# Editing a minibinder against a DUF6980 domain-containing protein

The target is a DUF6980 domain-containing protein from the Bacteroidota/Chlorobiota group, and the sequence used may be just one domain of it. Its site is made mostly of strands and loops, with several isoleucines among polar and aromatic residues.

Target sequence: MTFEEFKILHQKFTSELNGNVKWNDPDYNKYIAVIQENKEFHEWTLKKKFRENKFVTESICCLQMADKIFESLDRKGNIKYGDVDVVINKWNDGTHGIPIHDGGTSIIEINFCPWCGQNLTDKKASR

Starting minibinder, 89 residues: GPLSPKEVMERAKRALEKVFDLLIELLNESKHRGPFHLRIARVKGYDIEIYPERDEEGRVASLRLQLKEKDKVVEEDVIDVEEFRRRRQ

This is the structural model for those sequences.
């Protein structure tokens, strides 16, 4: 599948359809398969999503980390507490972690990115 | 009054249990094997570190928790992944 063909499918399945997309559409399976198998096309969709939502990724180590943080936020940019899909948040002090939804502020702080391996606590610039 | 080291460890284990499956999935996908820092609100003066212990296939088999005060381990416990999952079923 060419990139131009992929962009057409992407527009078809992400333009806001209020339920008109059919799950038995054979183009949907092609689209999903390409997302799963083509890193460059998948990354294009993430960059487009972040740009369209004005989600700033400059200080985030990679697109997978950025996507997990983005998916954990509501429309106002707040963590969706109580949602089982919340995985990783980044706080203003640069801490990355898994919030524990226990009515308090407990977290499991993450020292390295699970996907790209970047040290998230590297202090050589901050010490 | 202030929590004892054993009480802090129990709170850490309860907090960890709430996100257990997400953490194990993340650790199984992870490229790094270093400790993680569990931070519990309202408890200061302790470092809580999580050490994943992996089987020969690289999958997380247990989580070793160390509670440290001034770089000394003052409490330690191990959560076996399969035993924990069995207890919840």

The binder's first helix initially lies across target Ile98, Ile100, Ile108, Pro114 and Trp115, while its first strand pairs with target Ile107 and Glu109. Each design applies edits to the template, meaning the best binder so far, and is compared with it. All structures and binding effects here come from computation, not from laboratory measurement.

## Design 1: L26E + F36L

The L26E + F36L variant is predicted to reduce affinity sharply. In the template, helix residue Leu26 rests on target Ile98, Pro114 and Trp115, and strand residue Phe36 on target Ile110. The variant has no reliable pose. Burying a carboxylate in that nonpolar patch is a plausible cause, though the smaller side chain at 36 may contribute.

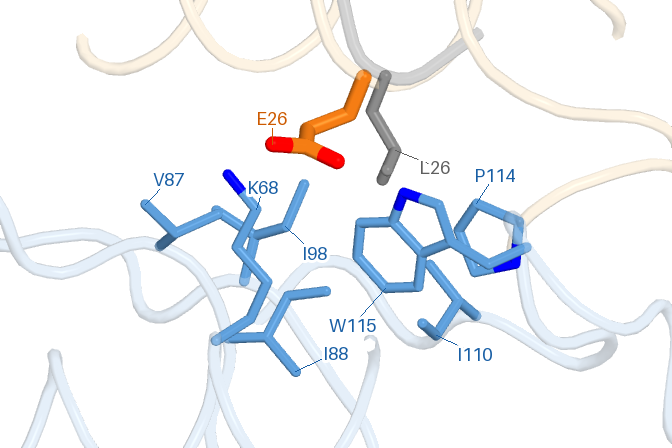
L26E near target Ile98, Pro114 and Trp115, with the old side chain gray, the new one orange and target residues blue. Only one of the repeated predictions is pictured each time, with dashes for its possible hydrogen bonds; the description keeps to bonds found in a majority of the models.

## Design 2: S30I + I50Y

Here is the call for S30I + I50Y: predicted binding is far down. Binder Ser30 sits in a loop against target Pro114, and Ile50, on the second strand, meets target Ile108. Both replacements add bulk, and the complex can no longer be placed with confidence. Crowding at either position could be responsible.

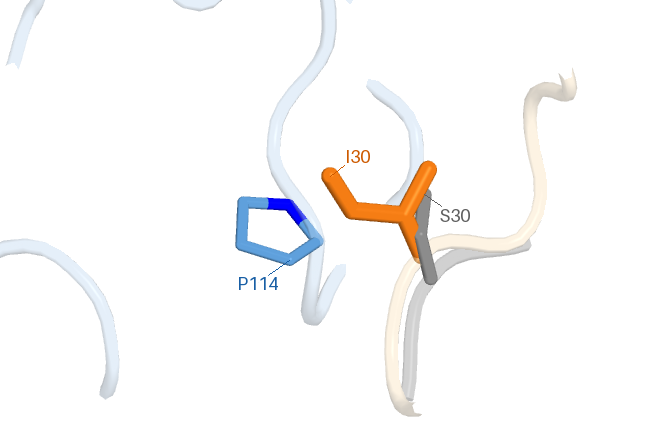
S30I beside target Pro114.

## Design 3: S30W + R39Y

The computed outcome of S30W + R39Y is a loss of binding. Binder Trp30 contacts target Ile110 in place of Pro114. On the first strand, Tyr39 keeps the backbone hydrogen bond and packing with target Ile107, but trades arginine's salt bridge to target Glu109 for packing and a hydrogen bond. A neutral hydroxyl may be a poor substitute for the charge pair.

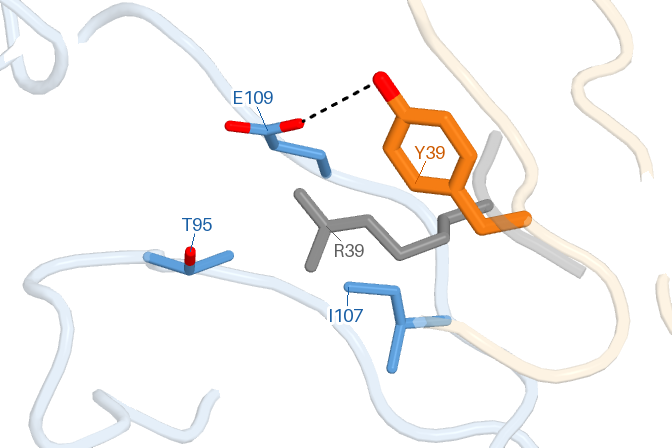
R39Y with target Thr95, Ile107 and Glu109.

## Design 4: A41Y + K72R

What A41Y + K72R does, in the model, is leave binding about as it was. Binder loop residue Ala41 touches target Thr105; tyrosine also reaches target Gly104 and makes a backbone hydrogen bond to Ser106. Position 72, on the binder's fourth strand, has no steady target contact with either side chain. The added contacts bring no clear benefit, and the template stays unchanged.

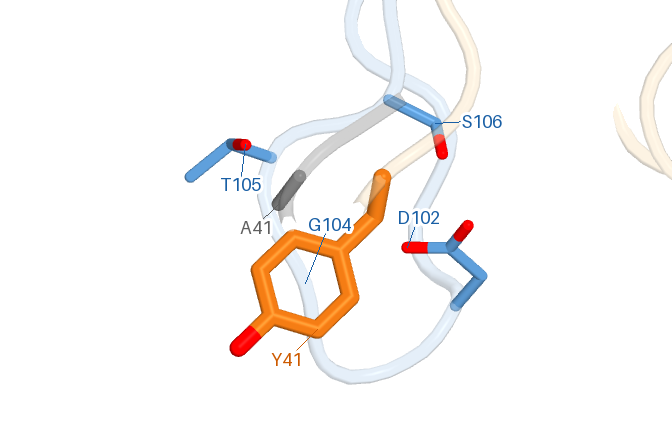
A41Y with target Asp102, Gly104, Thr105 and Ser106.

## Design 5: L22P + S62A

L22P + S62A is a strongly affinity-reducing change in the prediction. Binder Leu22 only grazes target Val84 and Val86, and Ser62, on the third strand, makes no lasting contact, yet the variant finds no dependable pose. Proline lacks the backbone NH that a helix needs, so it probably distorts the helix carrying much of the interface.

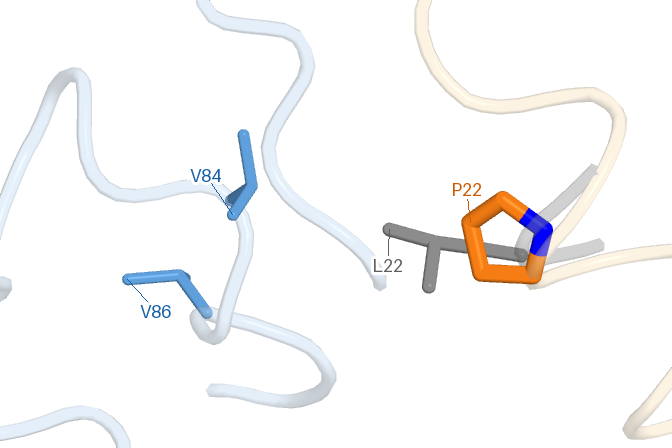
L22P near target Val84 and Val86, with the variant laid onto the template's pose.

## Design 6: K18L + L26Q

For K18L + L26Q, the call is that modelled binding falls steeply. Helix residue Lys18 lies against target Ile100 and Asp102, and leucine removes a positive charge beside that acid. Gln26 puts an amide where leucine meets target Ile98, Pro114 and Trp115. No trustworthy pose results. As in design 1, polarity at 26 is suspect, although neither design isolates it.

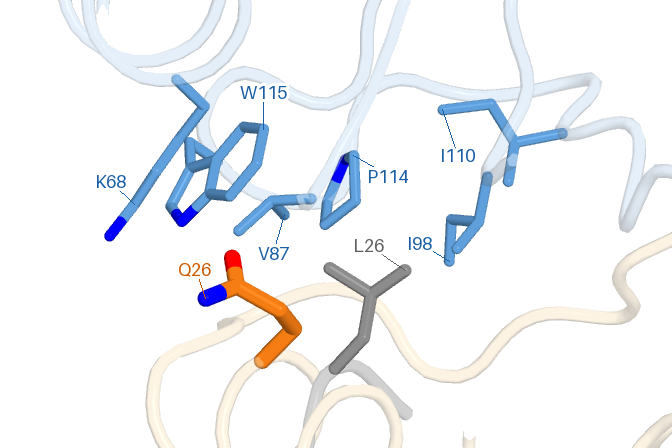
L26Q with target Ile98, Ile110, Pro114 and Trp115.

## Design 7: E29R + R39E

The expected outcome of E29R + R39E is weaker binding. Helix position 29 just brushes target Pro114 and Trp115 before and after. Binder Glu39 keeps the backbone bond to target Ile107 but loses both the packing there and the salt bridge to target Glu109, which it likely repels. Nearby, binder Phe36 loses target Ile110, and binder His37 loses its hydrogen bond to target Asn111.

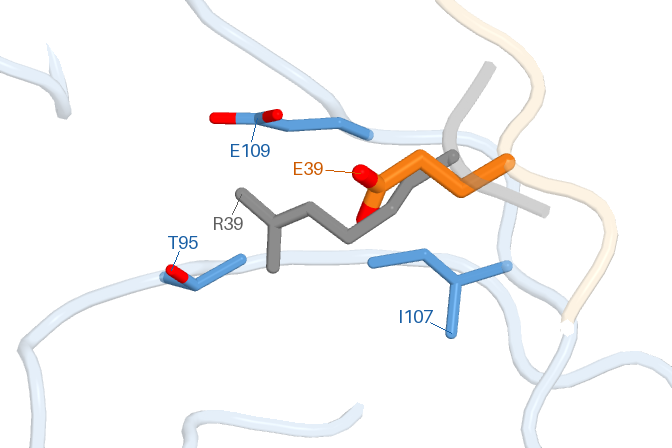
R39E with target Thr95, Ile107 and Glu109.

## Design 8: G34R + F36M

What G34R + F36M does is boost predicted binding. Binder loop residue Gly34 has no steady contact, whereas arginine lies against target Phe112. Met36 retains target Ile110 and also reaches Ile108, perhaps because a flexible chain fits between isoleucines better than a rigid ring. Binder Lys31 now meets target Trp115, and binder His32 hydrogen-bonds to the backbone of target Cys113. The edits share the credit, and both enter the template.

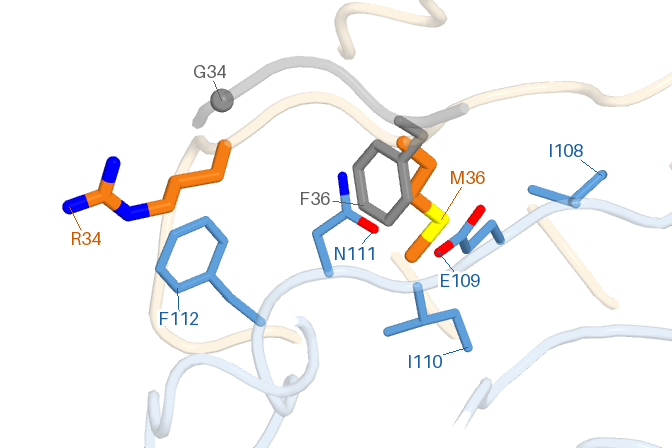
G34R + F36M with target Ile108, Ile110 and Phe112.

## Design 9: L16K + I40K

The L16K + I40K variant is computed to lower affinity drastically. In the new template, helix residue Leu16 contacts target Ile108, while loop residue Ile40 hardly reaches target Ser106. With both lysines, the binder has no well-defined placement. A charge beside Ile108 is likely costly, and removing these hydrophobic side chains may also unsettle the binder's fold.

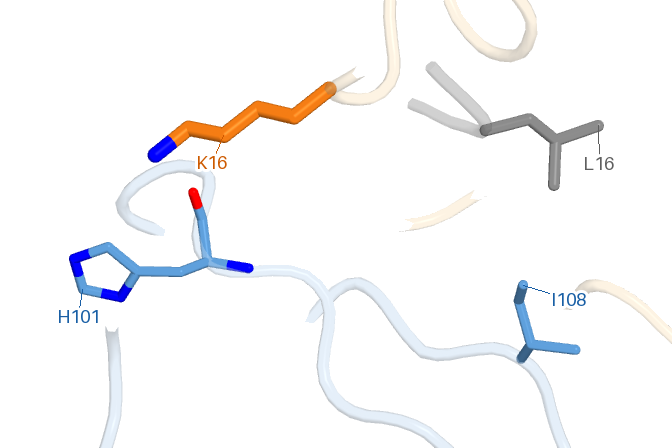
L16K near target His101 and Ile108, with the variant laid onto the template's pose.

## Design 10: E29Q + R39F

The call for E29Q + R39F is that predicted binding is well down, a large loss. In this template, binder Glu29 forms a salt bridge with target Lys68 and a hydrogen bond to Trp115; glutamine only skims them. Binder Phe39 leans on target Glu109 without a salt bridge and loses Ile107, backbone bond included. Binder Lys31 and His32 also let go of target Trp115 and Phe112, respectively. Removing both charge pairs plausibly loosens helix and strand together.

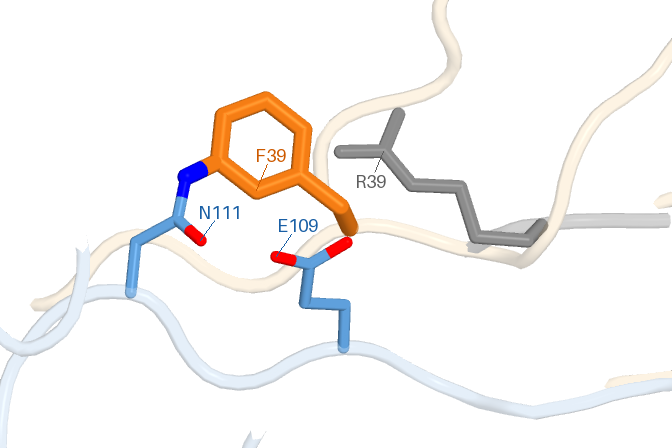
R39F with target Glu109 and Asn111, with the old binder laid onto the new pose.

## Design 11: L16K + L26I

The modelled outcome of L16K + L26I is a severe loss of binding, with no reliable pose. Binder Lys16 again replaces a leucine that meets target Ile108. Isoleucine keeps position 26 nonpolar, but its branching near the backbone may fit poorly where leucine touches target Ile88, Ile98, Pro114 and Trp115. Since L16K also appears in design 9, it could explain this result alone.

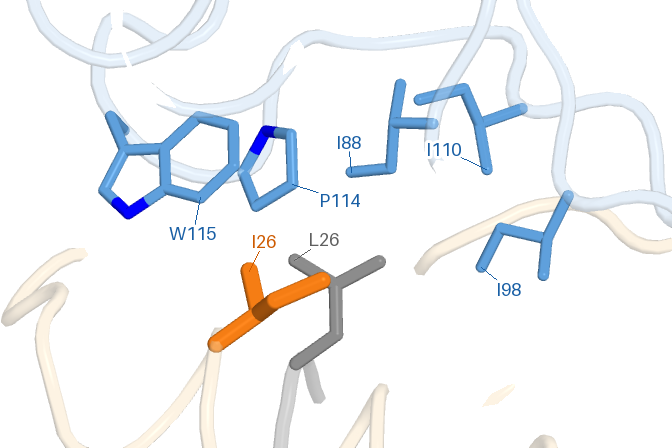
L26I with target Ile88, Ile98, Ile110, Pro114 and Trp115.

## Design 12: K18R + S30E

What K18R + S30E does, by prediction, is reduce binding. Binder Arg18 keeps target Ile100 and Asp102 and adds His101, including a hydrogen bond to its backbone. Binder Glu30 still touches target Pro114, but its neighbors shift: Glu29 loses its bond to target Trp115, and His32 leaves target Phe112 for Cys116 and Gly117. The disturbed loop may outweigh anything arginine adds.

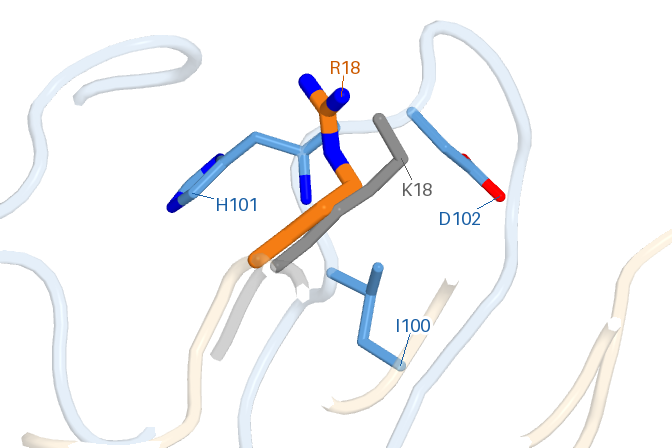
K18R with target Ile100, His101 and Asp102.

## Design 13: H32D + R39Y

H32D + R39Y is an affinity-reducing change in the model. Binder Asp32 stays against target Phe112 but lacks histidine's hydrogen bonds to the backbone of target Phe112 and Cys113. Binder Tyr39 again exchanges the salt bridge with target Glu109 for packing and a hydrogen bond. Binder Leu26, Lys31 and Met36 lose target Pro114, Trp115 and Ile110, respectively, suggesting a broader loosening that either edit might cause.

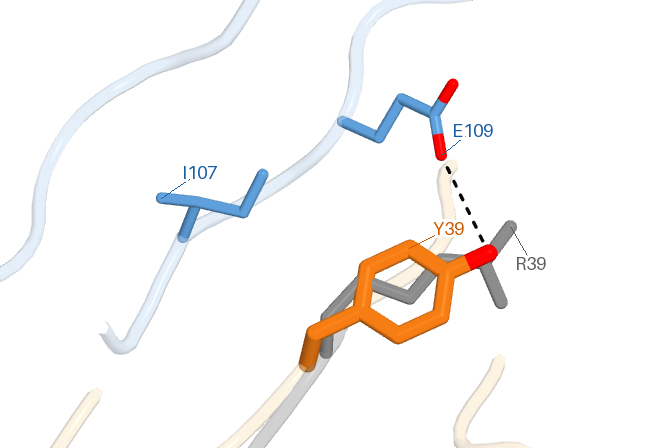
R39Y with target Ile107 and Glu109.

## Design 14: A15I + I50F

Here is the call for A15I + I50F: computed binding is down. The larger side chains keep the same partners, target Ile100 for helix position 15 and target Ile108 for strand position 50. However, binder Lys18, Val19 and Leu23 lose target Ile100, Ile98 and Ile108, respectively. Although binder Leu22 gains target Asp85 and Val86, and Leu38 gains Ile108, the bulk seems to displace the helix from the isoleucines.

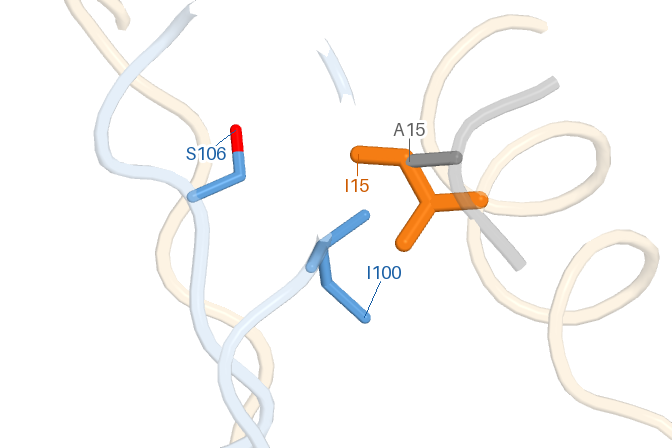
A15I with target Ile100 and Ser106.

## Design 15: L22Q + H37T

The predicted outcome of L22Q + H37T is a gain in binding. Where binder Leu22 makes only glancing contact, glutamine rests on target Val86 and hydrogen-bonds to the backbone of Val87. Binder Glu25 and Leu26 also reach Val86, and Val19 reaches target Ile108. Binder Thr37 preserves histidine's backbone pairing with target Glu109 and hydrogen bond to Asn111. Glutamine may anchor the helix while threonine favors the strand, but their effects are not separated. Both join the template.

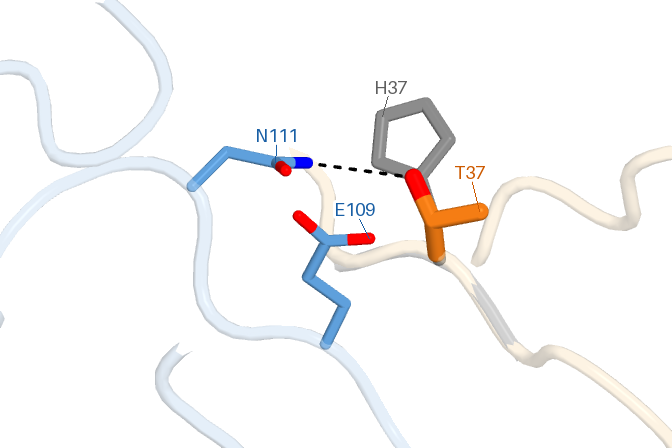
H37T with target Glu109 and Asn111.

## Design 16: S30T + A41I

What S30T + A41I is expected to do is weaken binding. Binder Thr30 scarcely reaches target Pro114, against which serine sits. Binder Ile41 keeps target Thr105 but loses the contact with Gly104 and the backbone hydrogen bond to Ser106 that alanine makes in this template. Both new residues branch near the backbone, which may strain these loops. Size alone is an unlikely explanation at 41, since tyrosine is tolerated in design 4.

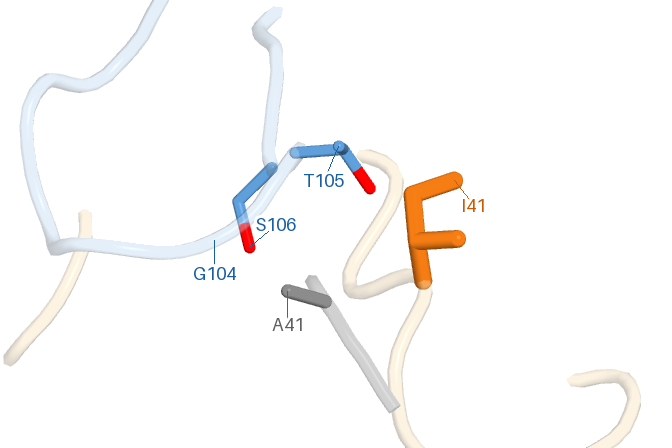
A41I with target Gly104, Thr105 and Ser106.

## The resulting binder

The best binder is design 15, carrying L22Q + G34R + F36M + H37T. It is predicted to bind far better than the starting design, with a confidently modelled interface.

Final sequence: GPLSPKEVMERAKRALEKVFDQLIELLNESKHRRPMTLRIARVKGYDIEIYPERDEEGRVASLRLQLKEKDKVVEEDVIDVEEFRRRRQ

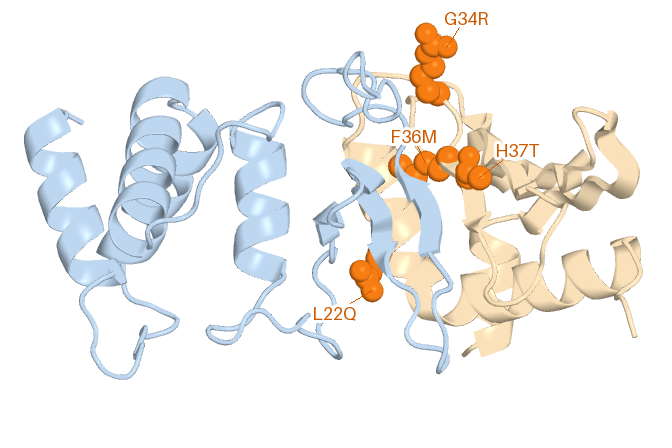
The whole final complex, with the target pale blue, the binder pale orange and side chains that differ from the start as orange spheres.

## What the target wants

The predictions favor nonpolar side chains of modest size over the target's isoleucines. Binder Ala15, Leu16, Val19, Leu23, Met36 and Ile50 together cover target Ile98, Ile100, Ile108 and Ile110, while Leu26 reaches across to Pro114 and Trp115.

They also favor a binder strand paired with target Ile107 and Glu109, with arginine at 39 for the salt bridge and threonine at 37 bonding to target Asn111. Around this core, binder Gln22 and His32 hydrogen-bond to the target backbone, Glu29 bonds to target Trp115, Arg34 lies on target Phe112, and Lys18 sits beside target Asp102. Serine at binder position 30 fits against target Pro114, and every design replacing it fares worse.

Because all edits come in pairs, blame for any single one is an inference. With that limit, the predictions argue against charge at binder position 16, polarity at 26, proline in the helix, aromatic bulk at 50, branched or large residues at 30, and giving up Arg39.